# Shaping a helical minibinder against a DUF2511 protein

A proline juts from a loop of this target, a DUF2511 domain-containing protein from Enterobacterales. Beside it lie β-strands whose hydrophobic side chains mingle with arginine and glutamate. The binder set against this surface is a three-helix miniprotein of 72 residues.

The target sequence: MKKLILLALTLSFCGTALAKENSEAVFKRDFSDEWPLSFDRAVLTCVPGNGVFVINPMSEIKYPINGIAQGLAKSGRVKAGDLNSVWLDDPDYPGTKKSIGVLLDKGLELCD

The starting binder: SPTTRKYLLIAKIDAYLSKWLKMKRNGEKLSGEIIRDAEIMAKQLEELIANNSGKIRELSEEELRNAREVLA

The predicted pose of the binder on its target:
Amino acid sequence: MKKLILLALTLSFCGTALAKENSEAVFKRDFSDEWPLSFDRAVLTCVPGNGVFVINPMSEIKYPINGIAQGLAKSGRVKAGDLNSVWLDDPDYPGTKKSIGVLLDKGLELCD
Amino acid sequence: SPTTRKYLLIAKIDAYLSKWLKMKRNGEKLSGEIIRDAEIMAKQLEELIANNSGKIRELSEEELRNAREVLA
């Protein structure tokens, strides 16, 4: 336990690289009530061809959130889960899902 | 991808620290299993630091505060 926390504290001084990254951790607490997923933290990733996935860090299951990613999942090139199983209902509009757009916009910025 | 694995580990550590903080606030003792999980994650974090001398996501002030409370 103490070793984990001491190592985490040293991370604040390790950054000298400027390489663009294709993944980012995102947290429900940073999105107020706009967060659309049933799990409270995720990794967004953009794969070649601009497919955007969101990943549950506990299960490591990838979920496609745009059409390109859906095509990759359907073709079997990327193993993926069913987004609808983790996509929250919109409490204000029964029968609809919360907007995924807030995550998609961030995921698309990771492309290129 | 190495970058994706980095962020998966960071997000997983955040989830476990949040869980352990809730247990401590509820008066639950941290078990030997929890300590073993922490040691495994510490080893994974050491490898991440060694393999990525460049940009690594910094812990937020909230995450650091929660970590200190678990240590106390």
């Amino acid at each position: 336990m103490k070793k984990l926390i001491l190592l985490a504290l040293t991370l604040s001084f390790c950054g000298t690289a400027l390489a663009k990254e294709n993944s980012e951790a995102v947290f429900k607490r940073d999105f107020s009530d706009e967060w659309p997923l049933s799990f409270d933290r995720a990794v967004l990733t953009c794969v070649p061809g601009n497919g955007v996935f969101v990943i549950n860090p506990m299960s490591e299951i990838k979920y496609p959130i745009n059409g390109i990613a859906q095509g990759l999942a359907k073709s079997g090139r990327v193993k993926a889960g069913d987004l609808n199983s983790v996509w929250l209902d919109d409490p204000d509009y029964p029968g609809t899902k919360k907007s995924i757009g807030v995550l998609l916009d961030k995921g698309l910025e990771l492309c290129d | 991808s190495p970058t994706t694995r980095k962020y998966l580990l960071i997000a997983k550590i955040d989830a476990y620290l949040s869980k352990w903080l809730k247990m401590k606030r509820n008066g639950e003792k941290l078990s030997g299993e929890i300590i073993r999980d922490a040691e495994i994650m510490a080893k994974q974090l050491e490898e991440l630091i060694a393999n990525n001398s460049g940009k690594i996501r910094e812990l937020s002030e909230e995450e650091l505060r929660n970590a200190r409370e678990v240590l106390a």

Every structure here is predicted, and every verdict on binding is computed from those structures rather than measured.

At the outset, the binder's first helix lies across the target's strands and its loop at Pro57 and Met58, while the third helix reaches target Phe27 and Arg29. Parts of all three helices also touch the target's greasy N-terminal stretch. Each variant is built on, and compared with, the best so far, called the working design.

## Y16F/R68E

Binder Tyr16, in the first helix, rests on target Met58; Arg68, in the third, has no lasting contact. Does Y16F/R68E tend to improve or spoil binding?

It seems to do neither in the prediction, so the starting design stays. Phe16 trades target Met58 for Met1 and Leu4, binder Lys12 also leaves Met58, and Glu68 remains out of contact. One hydrophobic contact may simply offset another.

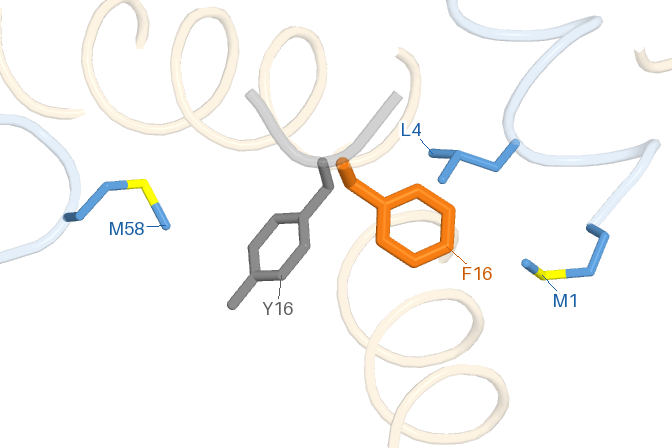
Y16F near target Met1, Leu4 and Met58, with the old side chain gray, the new one orange and the target's residues blue. Here and below, any dashes link polar atoms that lie close in one sampled model; a bond that most other predictions lack is treated as absent in the text.

## L8F/W20F

In the first helix, binder Leu8 sits against target Val43, Ile55 and Pro57, and Trp20 against target Met1 and Leu4. How would you characterise the effect of L8F/W20F?

Very favourable: predicted binding improves greatly, and this becomes the working design. Phe8 keeps the leucine's partners, while Phe20 has no stable contact. The binder shifts, giving up target Glu21 and settling Thr4 against target Ser23. The new seating may matter more than either side chain.

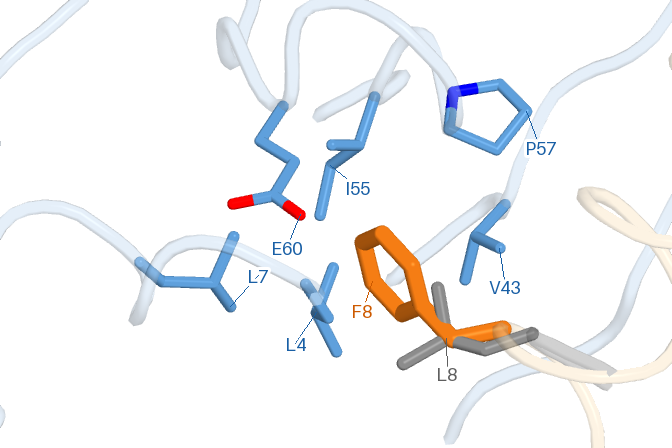
L8F near target Val43, Ile55 and Pro57, with the old binder laid onto the new pose.

## T4I/Y7K

Early in the first helix, binder Thr4 hydrogen-bonds to target Ser23, and Tyr7 lies along target Ser23, Glu24 and Ala25. Should we prioritize T4I/Y7K?

No; predicted binding falls steeply, and the binder cannot be placed reliably. Isoleucine has no hydroxyl and lysine no flat ring, so this end of the helix probably loses its hold on the strand.

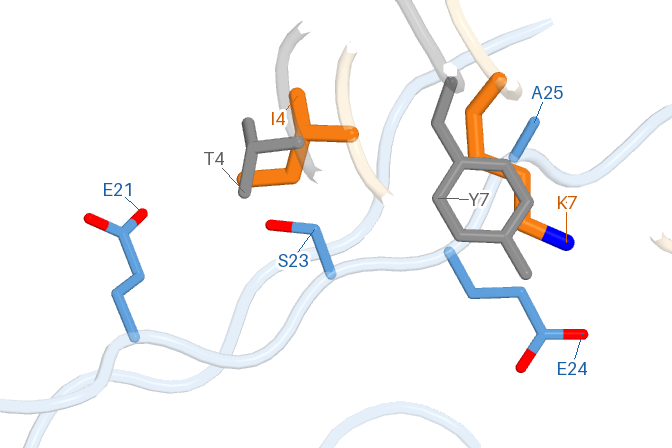
T4I/Y7K beside target Ser23, Glu24 and Ala25, with the variant laid onto the earlier design's pose.

## A11Y/D14E/A15T

Midway along the first helix, binder Ala11 touches target Pro57. Asp14 meets target Phe27 and forms salt bridges with Arg29 and Arg41, while Ala15 touches target Arg41 and Met58. Is A11Y/D14E/A15T tolerated without loss of affinity?

No, much predicted affinity is lost. Tyr11 spreads across the target from Ala25 to Pro57 and hydrogen-bonds to the backbone of Val26 and Ala42. Yet Glu14 keeps only target Arg41, and Thr15 only Met58. The large ring may be prying its neighbours away: added contacts need not mean a better fit.

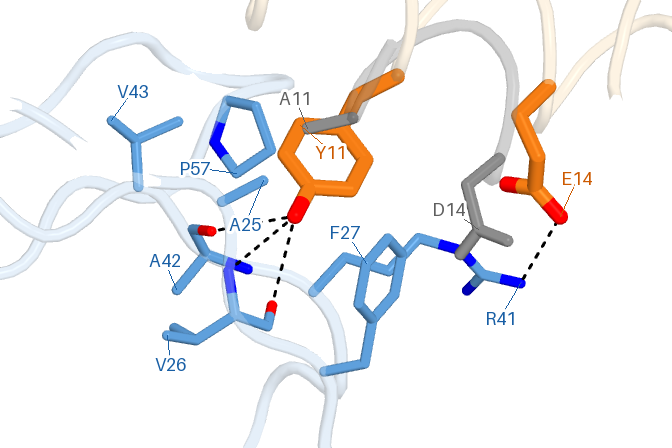
A11Y/D14E among target Ala25, Phe27, Arg41 and Pro57.

## A15F/K55R

Binder Ala15 lies against target Arg41 and Met58. Lys55, in the third helix, pairs with target Glu24 but also sits near the like-charged Lys106. Does A15F/K55R help or harm?

It helps predicted binding and is carried forward. Phe15 keeps both partners, and its ring plausibly covers them more fully than a methyl group can. Arg55 keeps the salt bridge without the close approach to target Lys106. Either mutation could account for the gain.

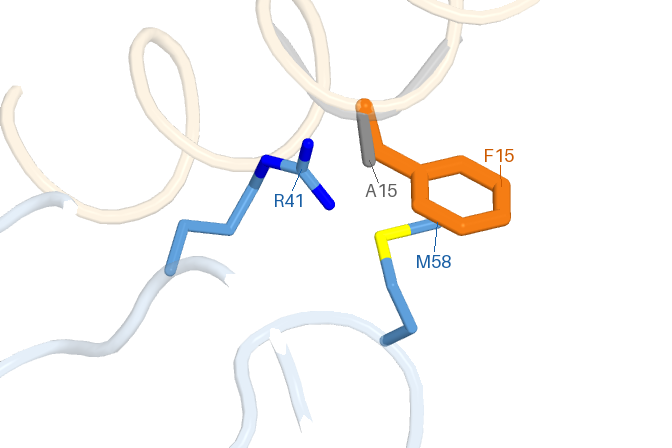
A15F against target Arg41 and Met58.

## E62K/E63Y

Binder Glu62 and Glu63, in the third helix, both form salt bridges with target Arg29. What does E62K/E63Y do to binding?

It is strongly unfavourable in the prediction. Tyr63 manages a hydrogen bond to the arginine, but Lys62 brings a positive charge alongside it. Exchanging attraction for repulsion is the likely cost.

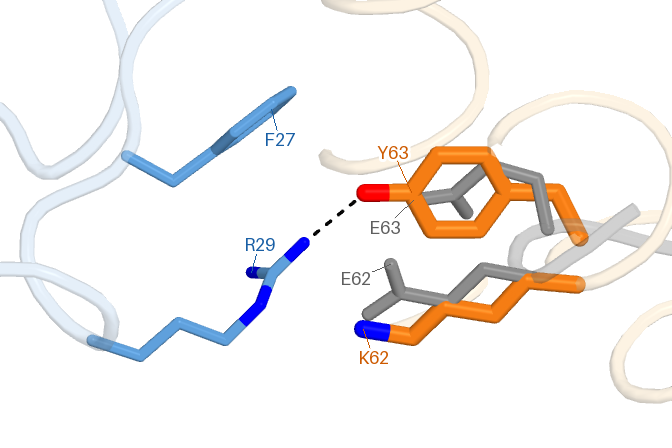
E62K/E63Y near target Phe27 and Arg29.

## Y7H/F8L/S60A

Binder Tyr7 lies on target Ser23 through Ala25, and Phe8 on target Val43, Ile55 and Pro57. Ser60, in the third helix, has no persistent partner. Does Y7H/F8L/S60A deserve priority?

Yes; predicted binding rises, making this the working design. His7 keeps the tyrosine's contacts, adds target Val43, and hydrogen-bonds to the backbone of Ser23 and Ala25. Leu8 gives up target Ile55, Ala60 stays clear, and binder Lys12 and Arg55 nestle against target Glu60 and Glu24 respectively.

Histidine's ring nitrogens can donate and accept hydrogen bonds, which suits exposed strand backbone and may explain the gain. With leucine restored at position 8, phenylalanine there looks dispensable.

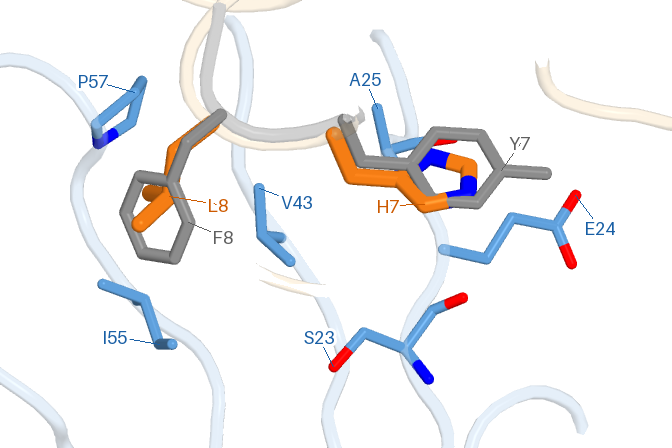
Y7H/F8L beside target Ser23, Ala25, Val43 and Pro57.

## I10M/Y16R

In the first helix, binder Ile10 only grazes target Phe27, and Tyr16 rests on target Met58. Can the interface accept I10M/Y16R at no cost?

No, predicted affinity drops. Neither new residue holds a contact, and binder Lys12 loses its packing against target Met58 and Glu60. A flexible, charged arginine may support this corner less well than an aromatic ring.

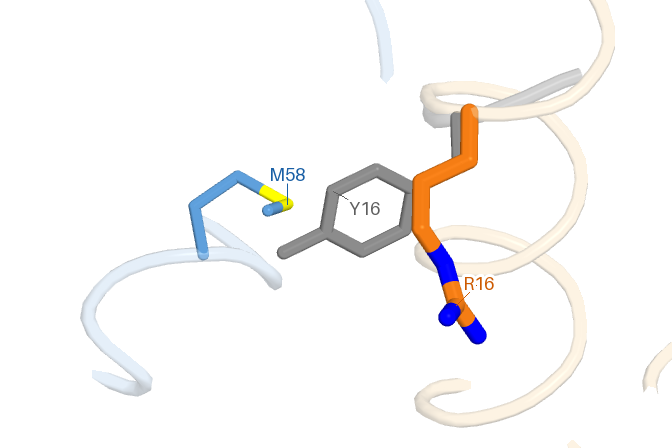
Y16R near target Met58.

## S1Y/H7F/A11D

The binder's terminal Ser1 brushes target Glu21, His7 bonds to the target's strand backbone, and Ala11 touches target Pro57. Will S1Y/H7F/A11D improve binding or spoil it?

It is predicted to spoil it badly, with no dependable binding position. Phenylalanine cannot make histidine's hydrogen bonds, and aspartate would press a charge against a nonpolar proline. Both are plausible causes.

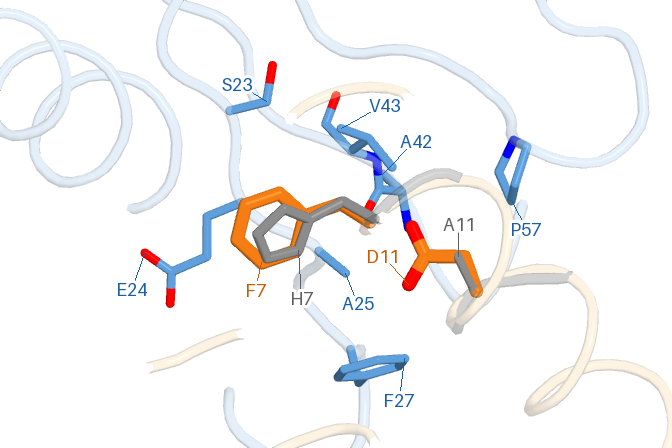
H7F/A11D near target Ser23, Ala25, Val43 and Pro57, with the variant laid onto the earlier design's pose.

## L8W/A11K

Binder Leu8 and Ala11, a helical turn apart, share target Pro57, and Leu8 also touches Val43. How should we describe the effect of L8W/A11K?

As very unfavourable: predicted binding suffers, and the placement becomes uncertain. Both side chains grow and one gains a charge, probably more than this close-fitting hydrophobic patch can accommodate.

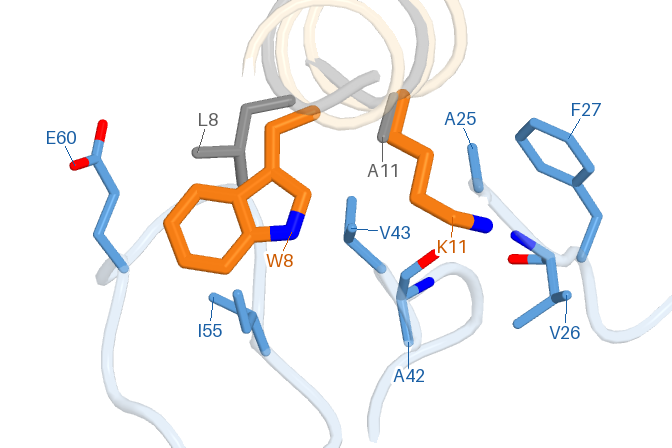
L8W/A11K near target Phe27, Val43 and Ile55, with the variant laid onto the earlier design's pose.

## H7T/D14L

Binder His7 bonds to the backbone of target Ser23 and Ala25, while Asp14 bridges target Arg29 and Arg41. Is H7T/D14L one to put forward for making?

No; predicted binding falls sharply, and no trustworthy arrangement emerges. Threonine is probably too short to replace the histidine, and leucine offers the arginines no countercharge.

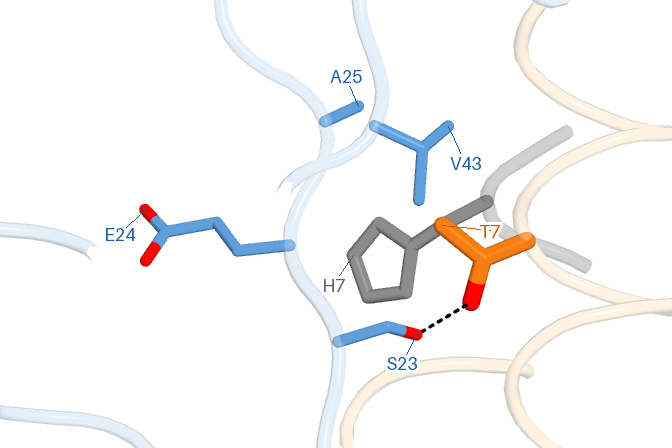
H7T beside target Ser23, Glu24, Ala25 and Val43.

## K12G/R55Q

Binder Lys12, in the first helix, lies along target Pro57 and Met58 and forms a salt bridge with Glu60. Arg55 pairs with target Glu24. Does affinity survive K12G/R55Q intact?

No, some is lost in the prediction. Gly12 scarcely reaches the loop, and Gln55 holds the glutamate through a neutral hydrogen bond. Losing both salt bridges probably hurts, and glycine also tends to loosen a helix.

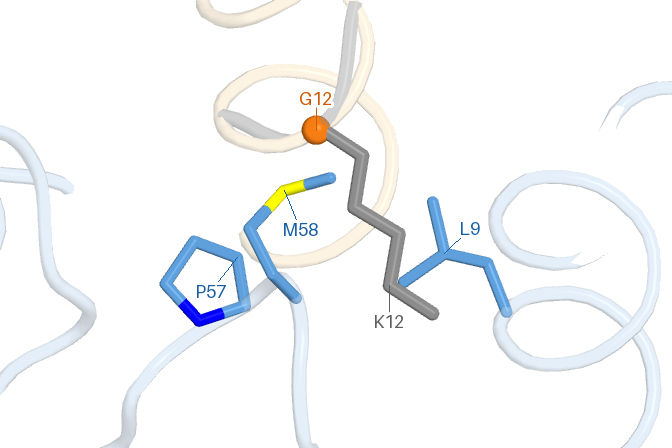
K12G near target Pro57 and Met58, with the old binder laid onto the new pose.

## K12F/F15L

Binder Lys12 spans target Pro57, Met58 and Glu60, while Phe15 covers target Arg41 and Met58. Which way does K12F/F15L push binding?

Far downward, by prediction. Phe12 retains only target Met58. Leu15 keeps both partners, and binder Ser18 gains a hydrogen bond to target Arg41. The missing salt bridge and the smaller surface at position 15 may outweigh that addition.

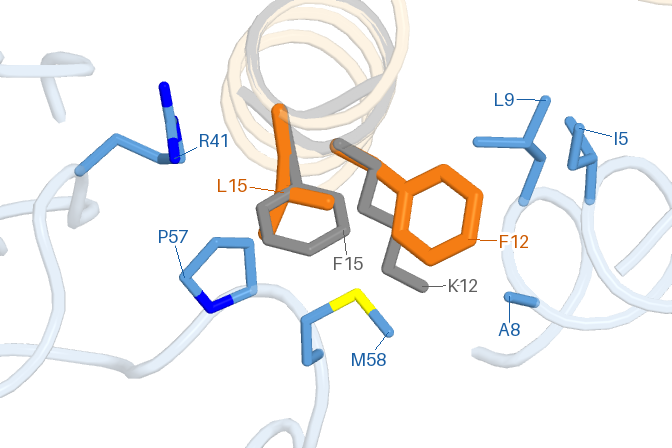
K12F/F15L near target Arg41, Pro57 and Met58, with the old binder laid onto the new pose.

## L8K/L59P

Binder Leu8 contacts target Val43 and Pro57, and Leu59, in the third helix, leans on target Phe27. What effect should we expect from L8K/L59P?

A very unfavourable one: modelled binding suffers greatly. Lys8 abandons the leucine's partners for target Ile55 and a salt bridge with Glu60, while Pro59 hardly reaches Phe27. The new ion pair seems poor compensation for the lost packing, and proline may distort the helix.

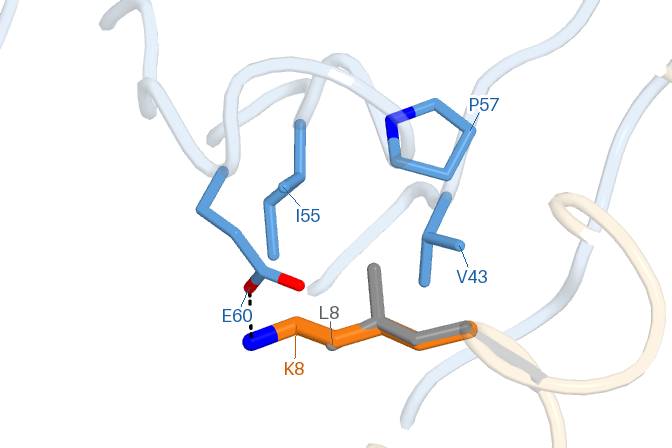
L8K among target Val43, Ile55, Pro57 and Glu60.

## T4N/R55T

Binder Thr4 hydrogen-bonds to target Ser23, and Arg55 forms a salt bridge with target Glu24. Would you move T4N/R55T up the queue?

It belongs further down, since predicted binding falls. The binder shifts, though Asn4 preserves the hydrogen bond. Thr55 still touches the glutamate but carries no charge, making the lost salt bridge the likelier cause.

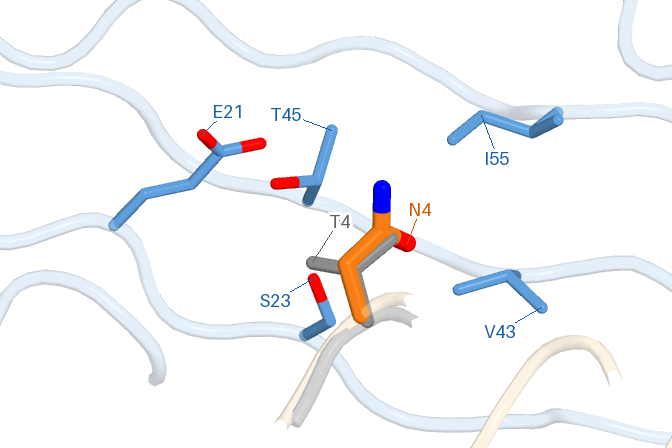
T4N near target Glu21, Ser23 and Val43.

## H7T/Y16M

Binder His7 both lies on and hydrogen-bonds to the target strand around Ser23, while Tyr16 touches target Met58. Is H7T/Y16M tolerated?

Not fully; predicted affinity declines. Thr7 keeps the packing but loses the backbone bonds, and Met16 finds no lasting partner. The decline is milder than with H7T/D14L, suggesting that removing binder Asp14 does much of the damage there.

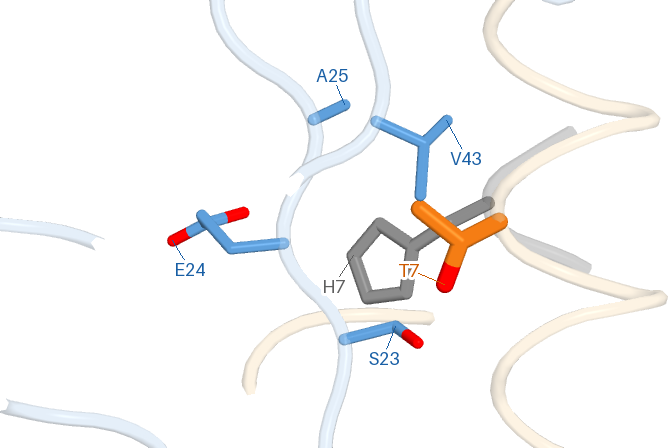
H7T against target Ser23, Glu24, Ala25 and Val43.

## A11M/F15T

Binder Ala11 meets target Pro57, and Phe15 lies over target Arg41 and Met58. Is A11M/F15T likely to strengthen or weaken binding?

It weakens predicted binding greatly. Met11 adds target Ala25, Phe27 and Arg41, and Thr15 keeps its partners while hydrogen-bonding to Arg41. Binder His7, however, loses its backbone bonds, bonding to the side chain of target Ser23 instead. Bulk at position 11 may again be unseating the helix.

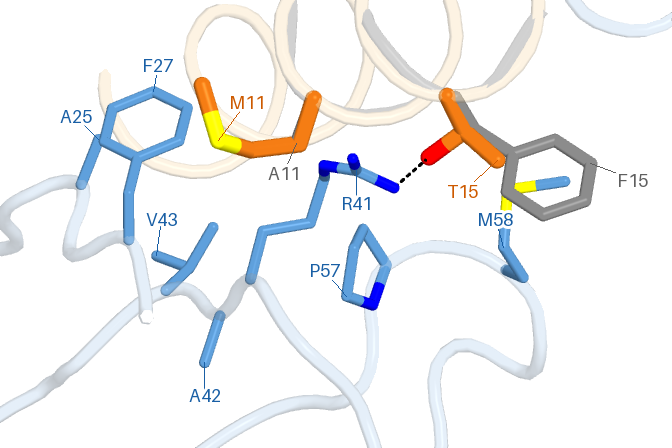
A11M/F15T among target Phe27, Arg41, Pro57 and Met58, with the old binder laid onto the new pose.

## K12M/D14N

Binder Lys12 pairs with target Glu60, and Asp14 with target Arg29 and Arg41. How does K12M/D14N affect binding?

Unfavourably: predicted binding suffers. The binder shifts, Met12 keeps only target Met58, and Asn14 touches Phe27 and hydrogen-bonds to Arg41. Binder Glu62 picks up a salt bridge with target Arg29, apparently not enough. Since both replacements roughly preserve size, the missing charges are the probable cause.

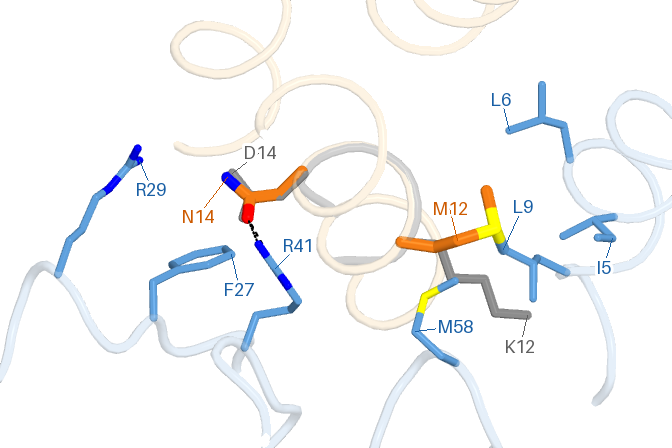
K12M/D14N near target Phe27, Arg29, Arg41 and Met58, with the old binder laid onto the new pose.

## The best design

The Y7H/F8L/S60A variant stands as the best, differing from the start by Y7H/A15F/W20F/K55R/S60A. Its predicted binding is far better than the starting design's, and its interface is modelled with confidence.

Its sequence: SPTTRKHLLIAKIDFYLSKFLKMKRNGEKLSGEIIRDAEIMAKQLEELIANNSGRIRELAEEELRNAREVLA

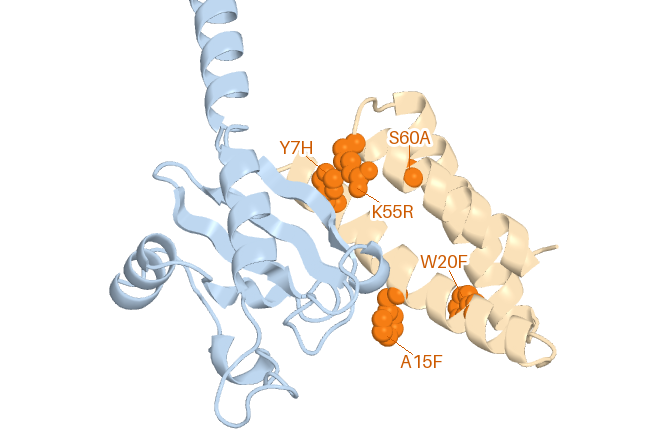
The whole final complex, with the target pale blue, the binder pale orange and the side chains that differ from the start as orange spheres.

## What this target wants

Because the mutations come in groups, each preference is an inference. The predictions favor an interface carried mainly by the binder's first helix, with a small hydrogen-bonding residue at position 4 for target Ser23 and histidine at 7 for the strand backbone. They favor leucine or phenylalanine at 8 and a small alanine at 11 against target Pro57. Phenylalanine at 15 suits target Arg41 and Met58, with another aromatic residue at 16, and leucine at 59 suits target Phe27.

Around this core, they favor complementary charges: binder Lys12 for target Glu60, Arg55 for target Glu24, and Asp14 for target Arg29 and Arg41, backed by glutamates at 62 and 63. They disfavor bulk or charge at 11, lysine at 8, a positive charge beside target Arg29, and giving up salt bridges for neutral contacts.